The starting design is a 68-residue minibinder that lays its second and third helices against a largely helical target, a pyrophosphorylase from Frankiaceae (possibly one domain of it). All structures and binding effects described here are computed, with none measured.

Target sequence: MRTVTTPAAMQAAARMGQLLPGLQTTAMNLINHGNTLADPRNWEGPKAQIFRGQIWPEVQHALTDLHSNLTELARGITEINRRTAAAGS

Starting binder sequence: MEPPDFDSEEDFDRALEEAAAEDPPDGILASLARFWKAVRRFVDDPEVRREVRDDAKEAFRLVLEFLS

The two are predicted to dock like this:
């Protein structure tokens, strides 16, 4: 009889699965609100120009990279758990 | 009143150093540091709309929780 994945791996996958939807929602909110602020029809001025020209593009890129990396990590752990469970059936 | 866990740039910097000590997976620490580098330019700037600043703080907190 083969045991499924370790308890630690299962707990990590569960925690990541619970956190990832919230991160996705917060990332969507940040992108929507930041894009609104980066639109010169909604906000103008010296700070607004710096925000939309320099700050906001860097935030979008970094956030997208973070979300992608975390999603890939969560997917990899879920796949390991799934393969191990299938092998034990 | 619902302040985030982060009151200043020092709090973010400390949290990032603590995350680094946890030996996080490939590239995620670098991505988080890059995110913070971008966010620090506006996170405490009252000229930037509060909801954007709060969204950024929440995203940072969630990533830290993800790594913990």
């Amino acid at each position: 009889m083969r045991t499924v994945t370790t308890p630690a791996a299962m707990q990590a996958a569960a925690r990541m699965g619970q956190l990832l939807p919230g991160l996705q929602t917060t990332a969507m909110n940040l992108i929507n609100h930041g894009n609104t602020l980066a639109d010169p029809r909604n906000w103008e001025g010296p700070k607004a120009q710096i925000f939309r020209g320099q700050i906001w593009p860097e935030v979008q890129h970094a956030l997208t990279d973070l979300h992608s990396n975390l999603t890939e990590l969560a997917r990899g752990i879920t796949e390991i758990n799934r393969r191990t469970a299938a092998a034990g059936s | 009143m619902e302040p985030p866990d982060f009151d200043s740039e020092e709090d973010f910097d400390r949290a990032l150093e603590e995350a680094a000590a946890e030996d996080p997976p490939d590239g995620i620490l670098a991505s988080l540091a890059r995110f913070w580098k971008a966010v620090r330019r506006f996170v405490d700037d009252p000229e930037v709309r509060r909801e954007v600043r709060d969204d950024a703080k929440e995203a940072f907190r969630l990533v830290l929780e993800f790594l913990s």

Binder helix 2 sets I28, L32, F35 and F42 against hydrophobic target residues, while helix 3 runs past the target's H33, L30, L23 and L19. Each trial mutates the binder and is compared with the parent, the best design so far.

## Trial 1

What does D55T do in helix 3?

Prediction: It is strongly damaging. The parent's D55 lies against target N29 and L30 and hydrogen-bonds to target H33. With threonine, the binder cannot be placed reliably, perhaps because this neutral, branched side chain cannot reproduce the carboxylate's bond.

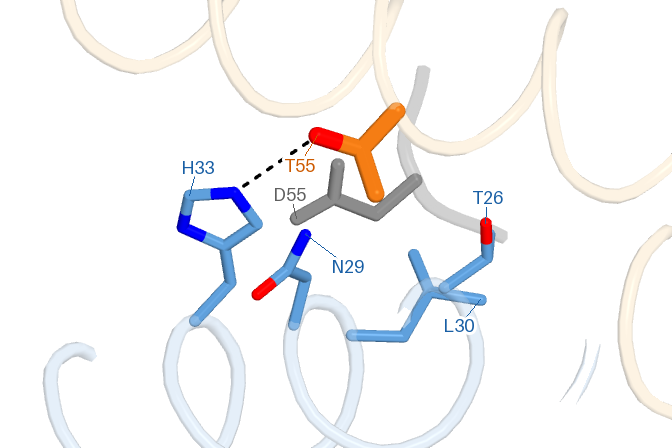
D55T beside target T26, N29, L30 and H33, with the old side chain gray, the new one orange and target residues blue. The close-ups each come from a single predicted structure, whose polar contacts are dashed; the text follows the consensus of the predictions, so the two can differ.

## Trial 2

How does D55W/S68N fare?

Prediction: Binding is greatly reduced, and the binder's placement is uncertain. Bulky tryptophan replaces the acidic partner of target H33. Binder S68 only grazes target R15, so position 55 is the likelier cause, though neither mutation is tested alone.

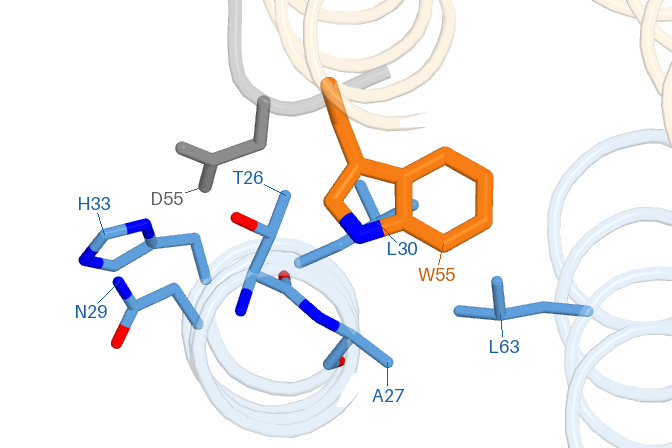
D55W laid onto the parent's pose, near target N29, L30 and H33.

## Trial 3

What follows from the loop mutations G27L/D45E?

Prediction: The modelled interface deteriorates sharply, leaving no dependable pose. In the parent, G27 brushes target N69 and D45 forms a salt bridge with target K47. Leucine may restrict a turn that needs glycine's flexibility, or the longer glutamate may misplace the charge.

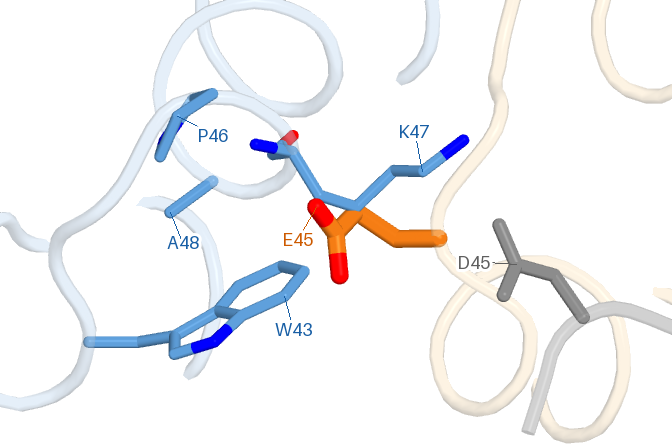
D45E superimposed on the parent's pose, with target W43, P46, K47 and A48.

## Trial 4

What happens when R41F/V52Y introduces two aromatic rings?

Prediction: The pair is highly damaging, and no clear binding arrangement emerges. Phenylalanine cannot make the hydrogen bond from binder R41 to target Q54. Tyrosine may also be too large where binder V52 meets target H33 and L37.

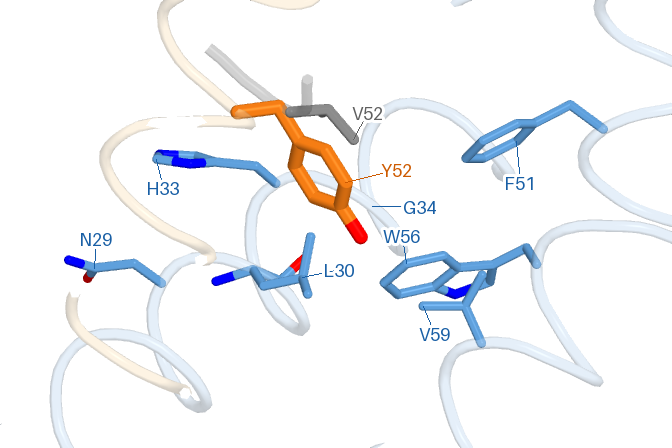
V52Y laid onto the parent's pose, near target L30, H33, G34 and F51.

## Trial 5

How does F35Y/L62Q affect the interface?

Prediction: The modelled interface improves, and this design becomes the parent. In helix 2, F35 contacts target L30, A62, L63 and L66. Y35 keeps L30 and L63, reaches target F51, W56 and V59, and hydrogen-bonds to the target backbone at L30 and G34. In helix 3, Q62 retains leucine's contact with target L23 and adds hydrogen bonds to target T26 and the G22 backbone.

The pose shifts too: binder I28 trades target L70 for L66, binder A38 gains target F51 and I55, and binder S31 leaves target L66 and N69. The new hydrogen bonds may help, but this trial cannot divide the credit.

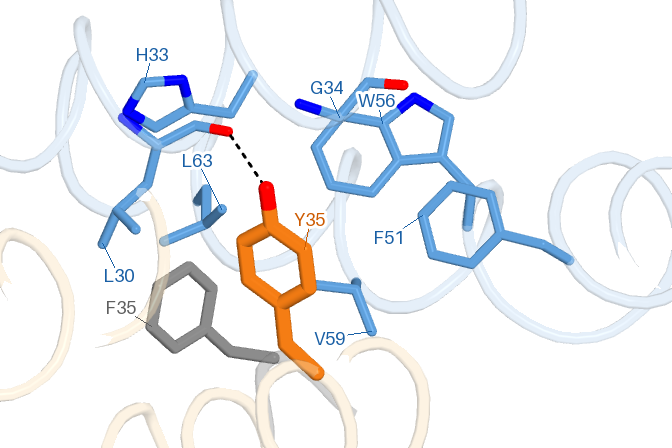
F35Y with the old binder laid onto the new pose, among target L30, G34, F51, W56, V59 and L63.

## Trial 6

What does removing a charge with E58Q do?

Prediction: Binding is essentially unchanged, and the parent stays. Binder E58 rests against target T26, whereas glutamine only skims it. Neither the charge nor close contact appears necessary here.

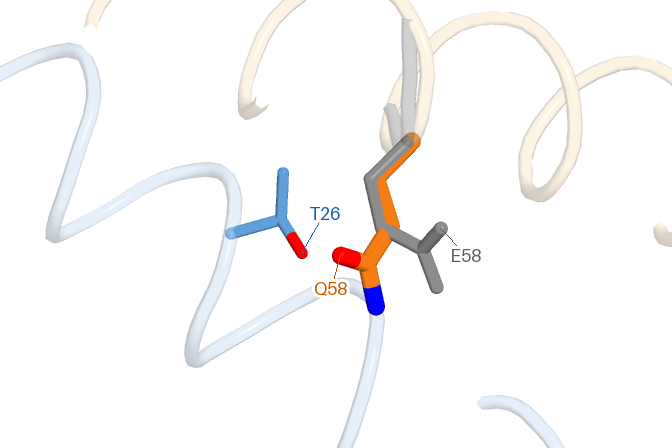
E58Q next to target T26.

## Trial 7

What is the effect of V39K/A59I?

Prediction: Binding is sharply reduced, with no trustworthy pose. Binder V39 lightly touches target L37 and F51, as binder A59 does target L23, T26 and L30. Light contact need not mean spare room: isoleucine may crowd the helices, or lysine may bury a charge.

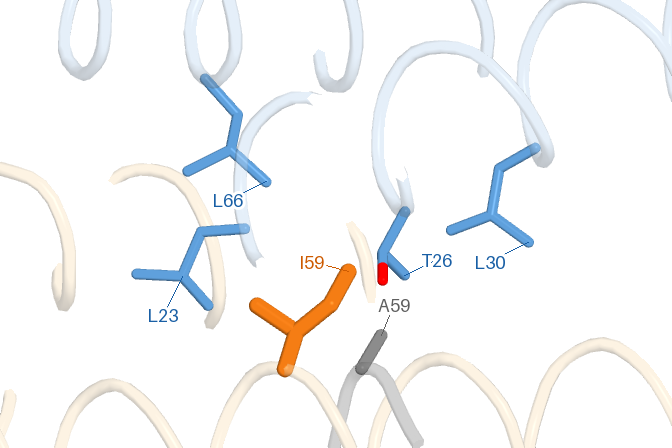
A59I near target L23, T26, L30 and L66.

## Trial 8

What happens when Q62L restores the starting leucine?

Prediction: The reversal is tolerated, though the parent keeps Q62. Leucine contacts target G22 and L23 without glutamine's hydrogen bonds, and binder F66 gains target L23. Because this variant differs from the start only by F35Y, the tyrosine appears to supply most of the gain in trial 5.

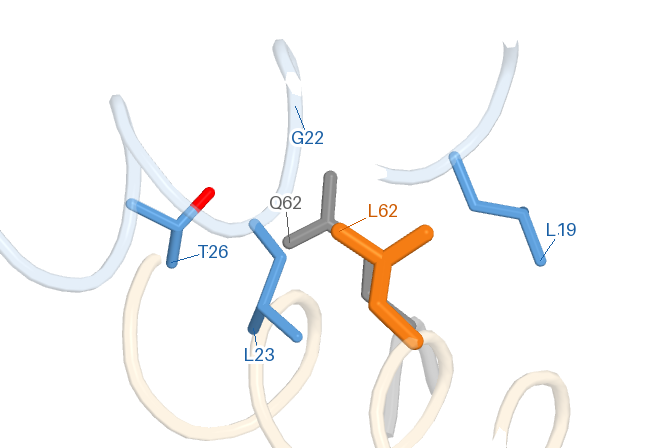
Q62L beside target L19, G22, L23 and T26.

## Trial 9

How does F42E/Q62Y compare with the parent?

Prediction: The modelled interface deteriorates. Binder E42 keeps phenylalanine's contacts with target W43 and K47 and forms a salt bridge to the latter, but loses target I50 and I55. Binder Y62 adds target L19 while giving up glutamine's hydrogen bonds, and binder V63 loses target L23. Either mutation could be responsible; a new salt bridge does not guarantee a gain.

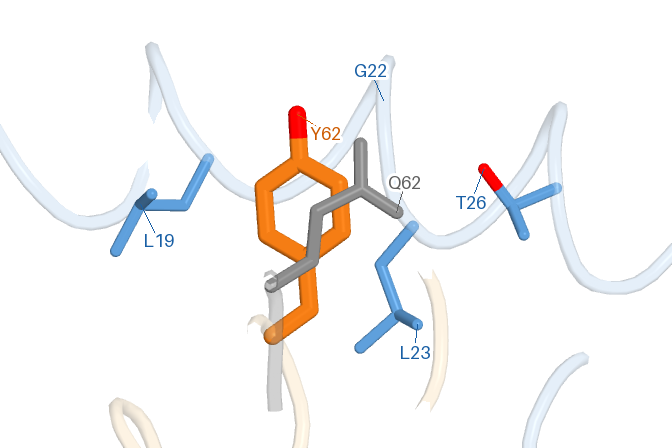
Q62Y with target L19, G22, L23 and T26.

## Trial 10

What does trimming a side chain with D55A do?

Prediction: It is severely damaging, and the binder has no settled position. Alanine cannot hydrogen-bond to target H33 as aspartate does. Since it is small and suits helices, the missing carboxylate is a likelier explanation than crowding.

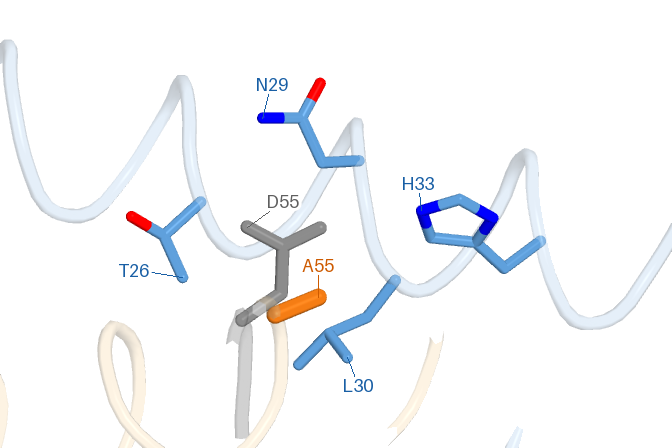
D55A near target T26, N29, L30 and H33.

## Trial 11

How does Y35T affect binding?

Prediction: Binding is greatly reduced, with no reliable docking. Threonine keeps a hydroxyl but is probably too short to reach the target backbone at L30 and G34, or to fill the ring's place beside target F51, W56 and V59.

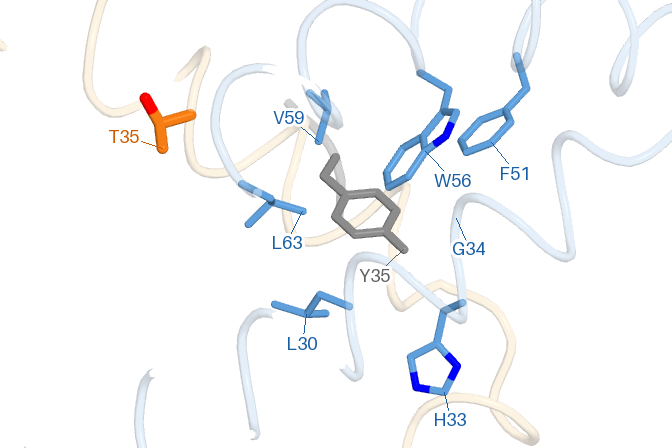
Y35T laid onto the parent's pose, among target L30, G34, F51, W56 and V59.

## Trial 12

What comes of the hydrophobic substitution D55L?

Prediction: The modelled interface deteriorates badly. Leucine contacts target N29, L30 and H33, but aspartate's hydrogen bond is gone. Binder Q62 also loses target G22, and binder V63 loses target L23. Similar bulk apparently cannot replace the polar interaction.

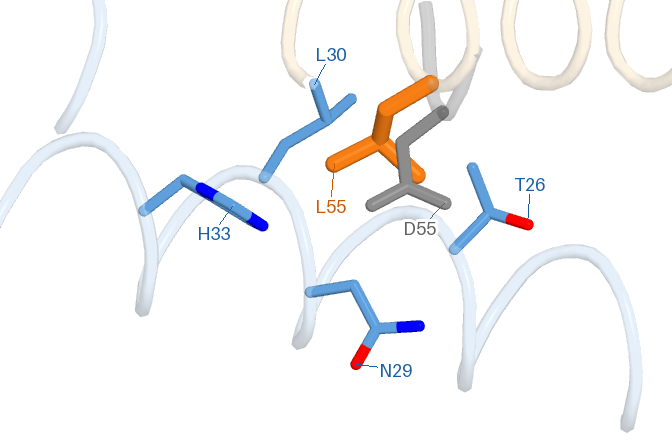
D55L beside target T26, N29, L30 and H33.

## Trial 13

What does E58P do within helix 3?

Prediction: It is very damaging, and the pose becomes uncertain. Glutamine weakens the contact with target T26 at no evident cost, so the likely problem is the backbone: proline lacks the amide hydrogen that a regular helix needs.

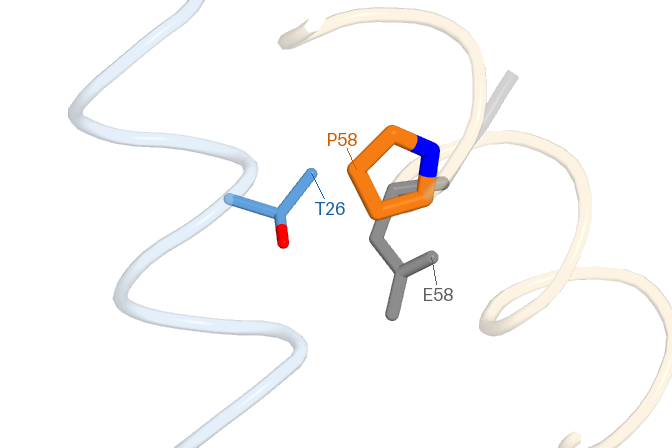
E58P next to target T26.

## Trial 14

How does L32F fare in helix 2?

Prediction: Binding is steeply reduced, and no convincing complex forms. The parent's L32 makes only glancing contact with target L30 and L63. A larger, rigid ring may disturb the interface or the binder's own core.

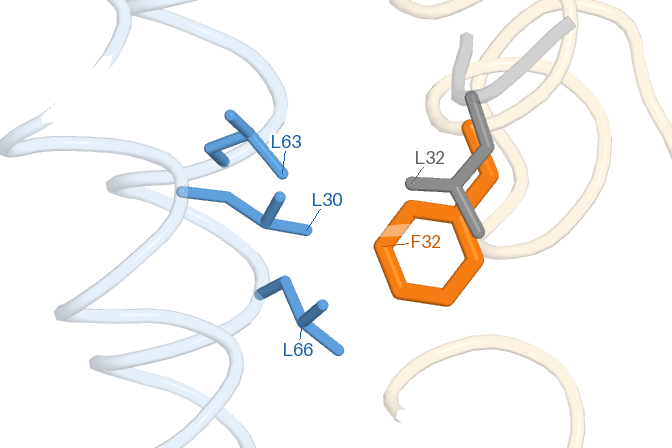
L32F near target L30, L63 and L66.

## Trial 15

What results from replacing a ring with an acid in F42D?

Prediction: Binding is improved, and this becomes the parent. Aspartate keeps target W43 and K47 but loses target I50 and I55. Binder A38 also loses target F51, and binder D44 its salt bridge with target K47. These contacts do not explain the gain. A short acid may suit the nearby lysine, although D42 forms no modelled salt bridge.

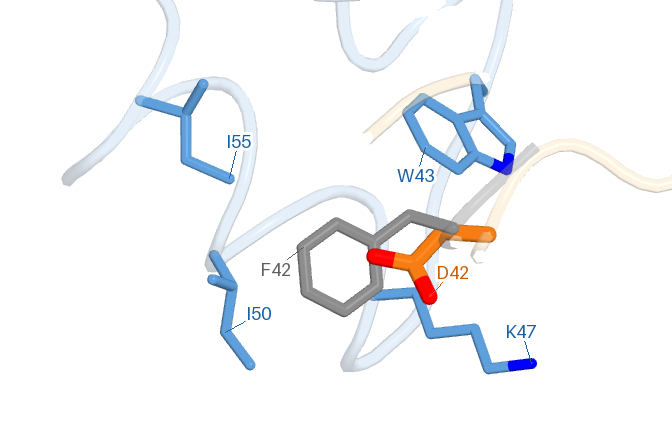
F42D with target W43, K47, I50 and I55.

## Trial 16

What does L29F/S31L do to helix 2's fit?

Prediction: The pair is damaging. Binder L31 presses against target V59 and A62, which serine only brushes, but binder I28 loses target L63. Binder position 29 has no consistent target contact before or after. Added bulk at either site may nudge the helix out of place.

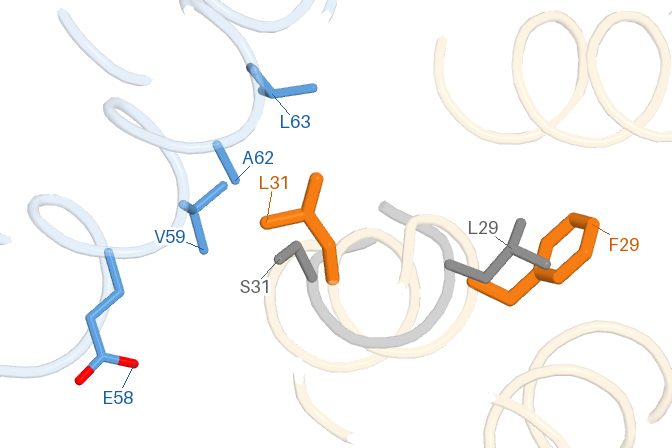
S31L and L29F, with target E58, V59, A62 and L63.

## Trial 17

What is the effect of L16A/F60M, in helices 1 and 3?

Prediction: Binding is greatly reduced. Neither position steadily touches the target, before or after. Binder Q62 loses its bond to the target's G22 backbone while binder E51 gains target H33, which hardly explains so large a drop. The binder's internal packing may be weakened.

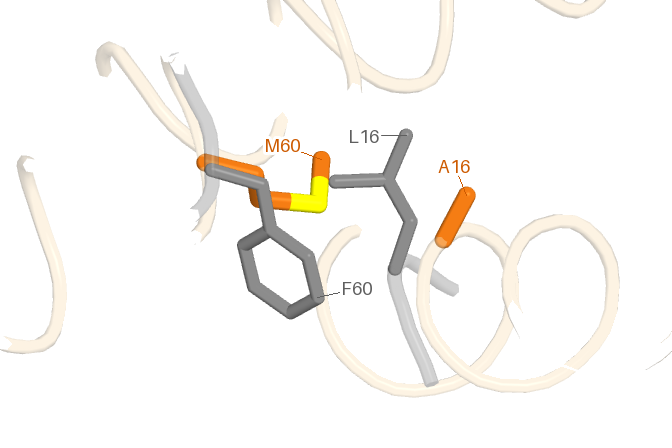
L16A and F60M, with no target residue close enough to draw.

## Trial 18

How does E51S/F66L compare?

Prediction: The pair is tolerated but not carried forward. Binder position 51 grazes target H33 either way. Binder L66 keeps target M16 and L19 but loses the ring's contacts with target L20, L23, L70 and L73, suggesting that this wider reach is dispensable.

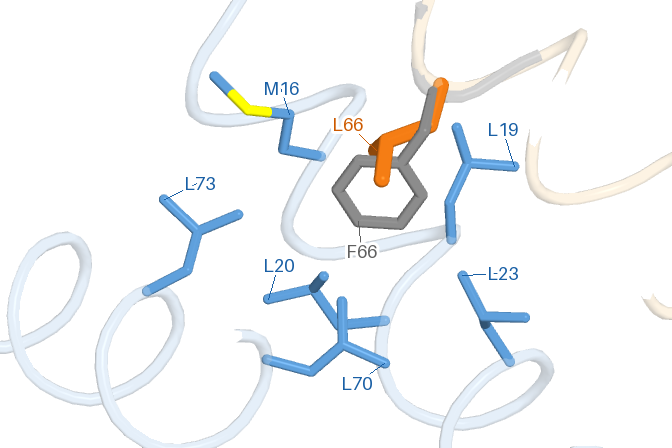
F66L among target M16, L19, L20, L23, L70 and L73.

## Trial 19

What happens with V48F/E51S?

Prediction: Binding is about unchanged, and the parent stays. Where binder V48 only skims target L37, phenylalanine lies against target H33, T36 and L37. Binder S51, like glutamate, scarcely meets target H33. The extra contact brings no evident benefit in this pair.

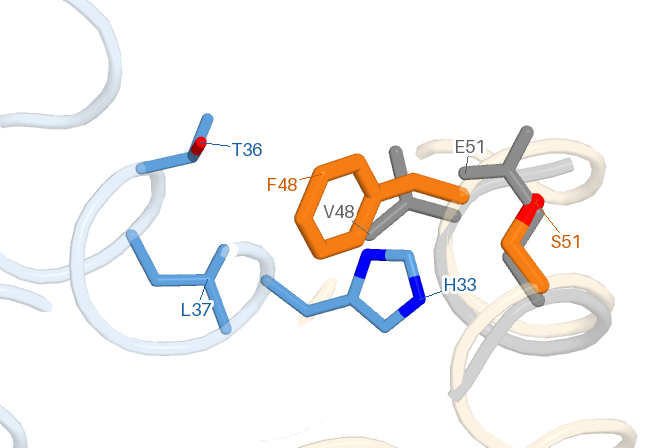
V48F and E51S beside target H33, T36 and L37.

## The resulting design

The best design overall is that of trial 15, carrying F35Y/F42D/L62Q. Its predicted binding is greatly improved over the start, and its interface is modelled with confidence.

Final binder sequence: MEPPDFDSEEDFDRALEEAAAEDPPDGILASLARYWKAVRRDVDDPEVRREVRDDAKEAFRQVLEFLS

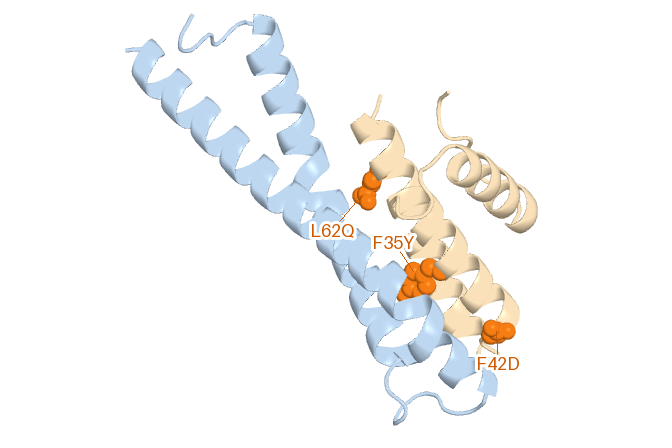
The whole final complex, with the target pale blue, the binder pale orange and side chains that differ from the start as orange spheres.

What does this target want from a binder?

The predictions favor tyrosine at binder position 35, with its ring among target L30, F51, W56, V59 and L63 and its hydroxyl reaching the target backbone. They also favor aspartate at binder 55, hydrogen-bonded to target H33, and aspartate at binder 42, beside target W43 and K47. The binder's I28, A38, V52, V63 and F66 supply hydrophobic contact around these sites. There is latitude for glutamine at binder 58, leucine at 62 and, alongside serine at 51, leucine at 66 or phenylalanine at 48.

The predictions argue against replacing binder D55, shortening Y35, putting proline in helix 3 or adding a ring at binder 32. Paired mutations suggest, less certainly, avoiding extra bulk at binder 29, 31, 52 and 59, a charge at 39, and changes to hydrophobic residues that may support the binder's own fold.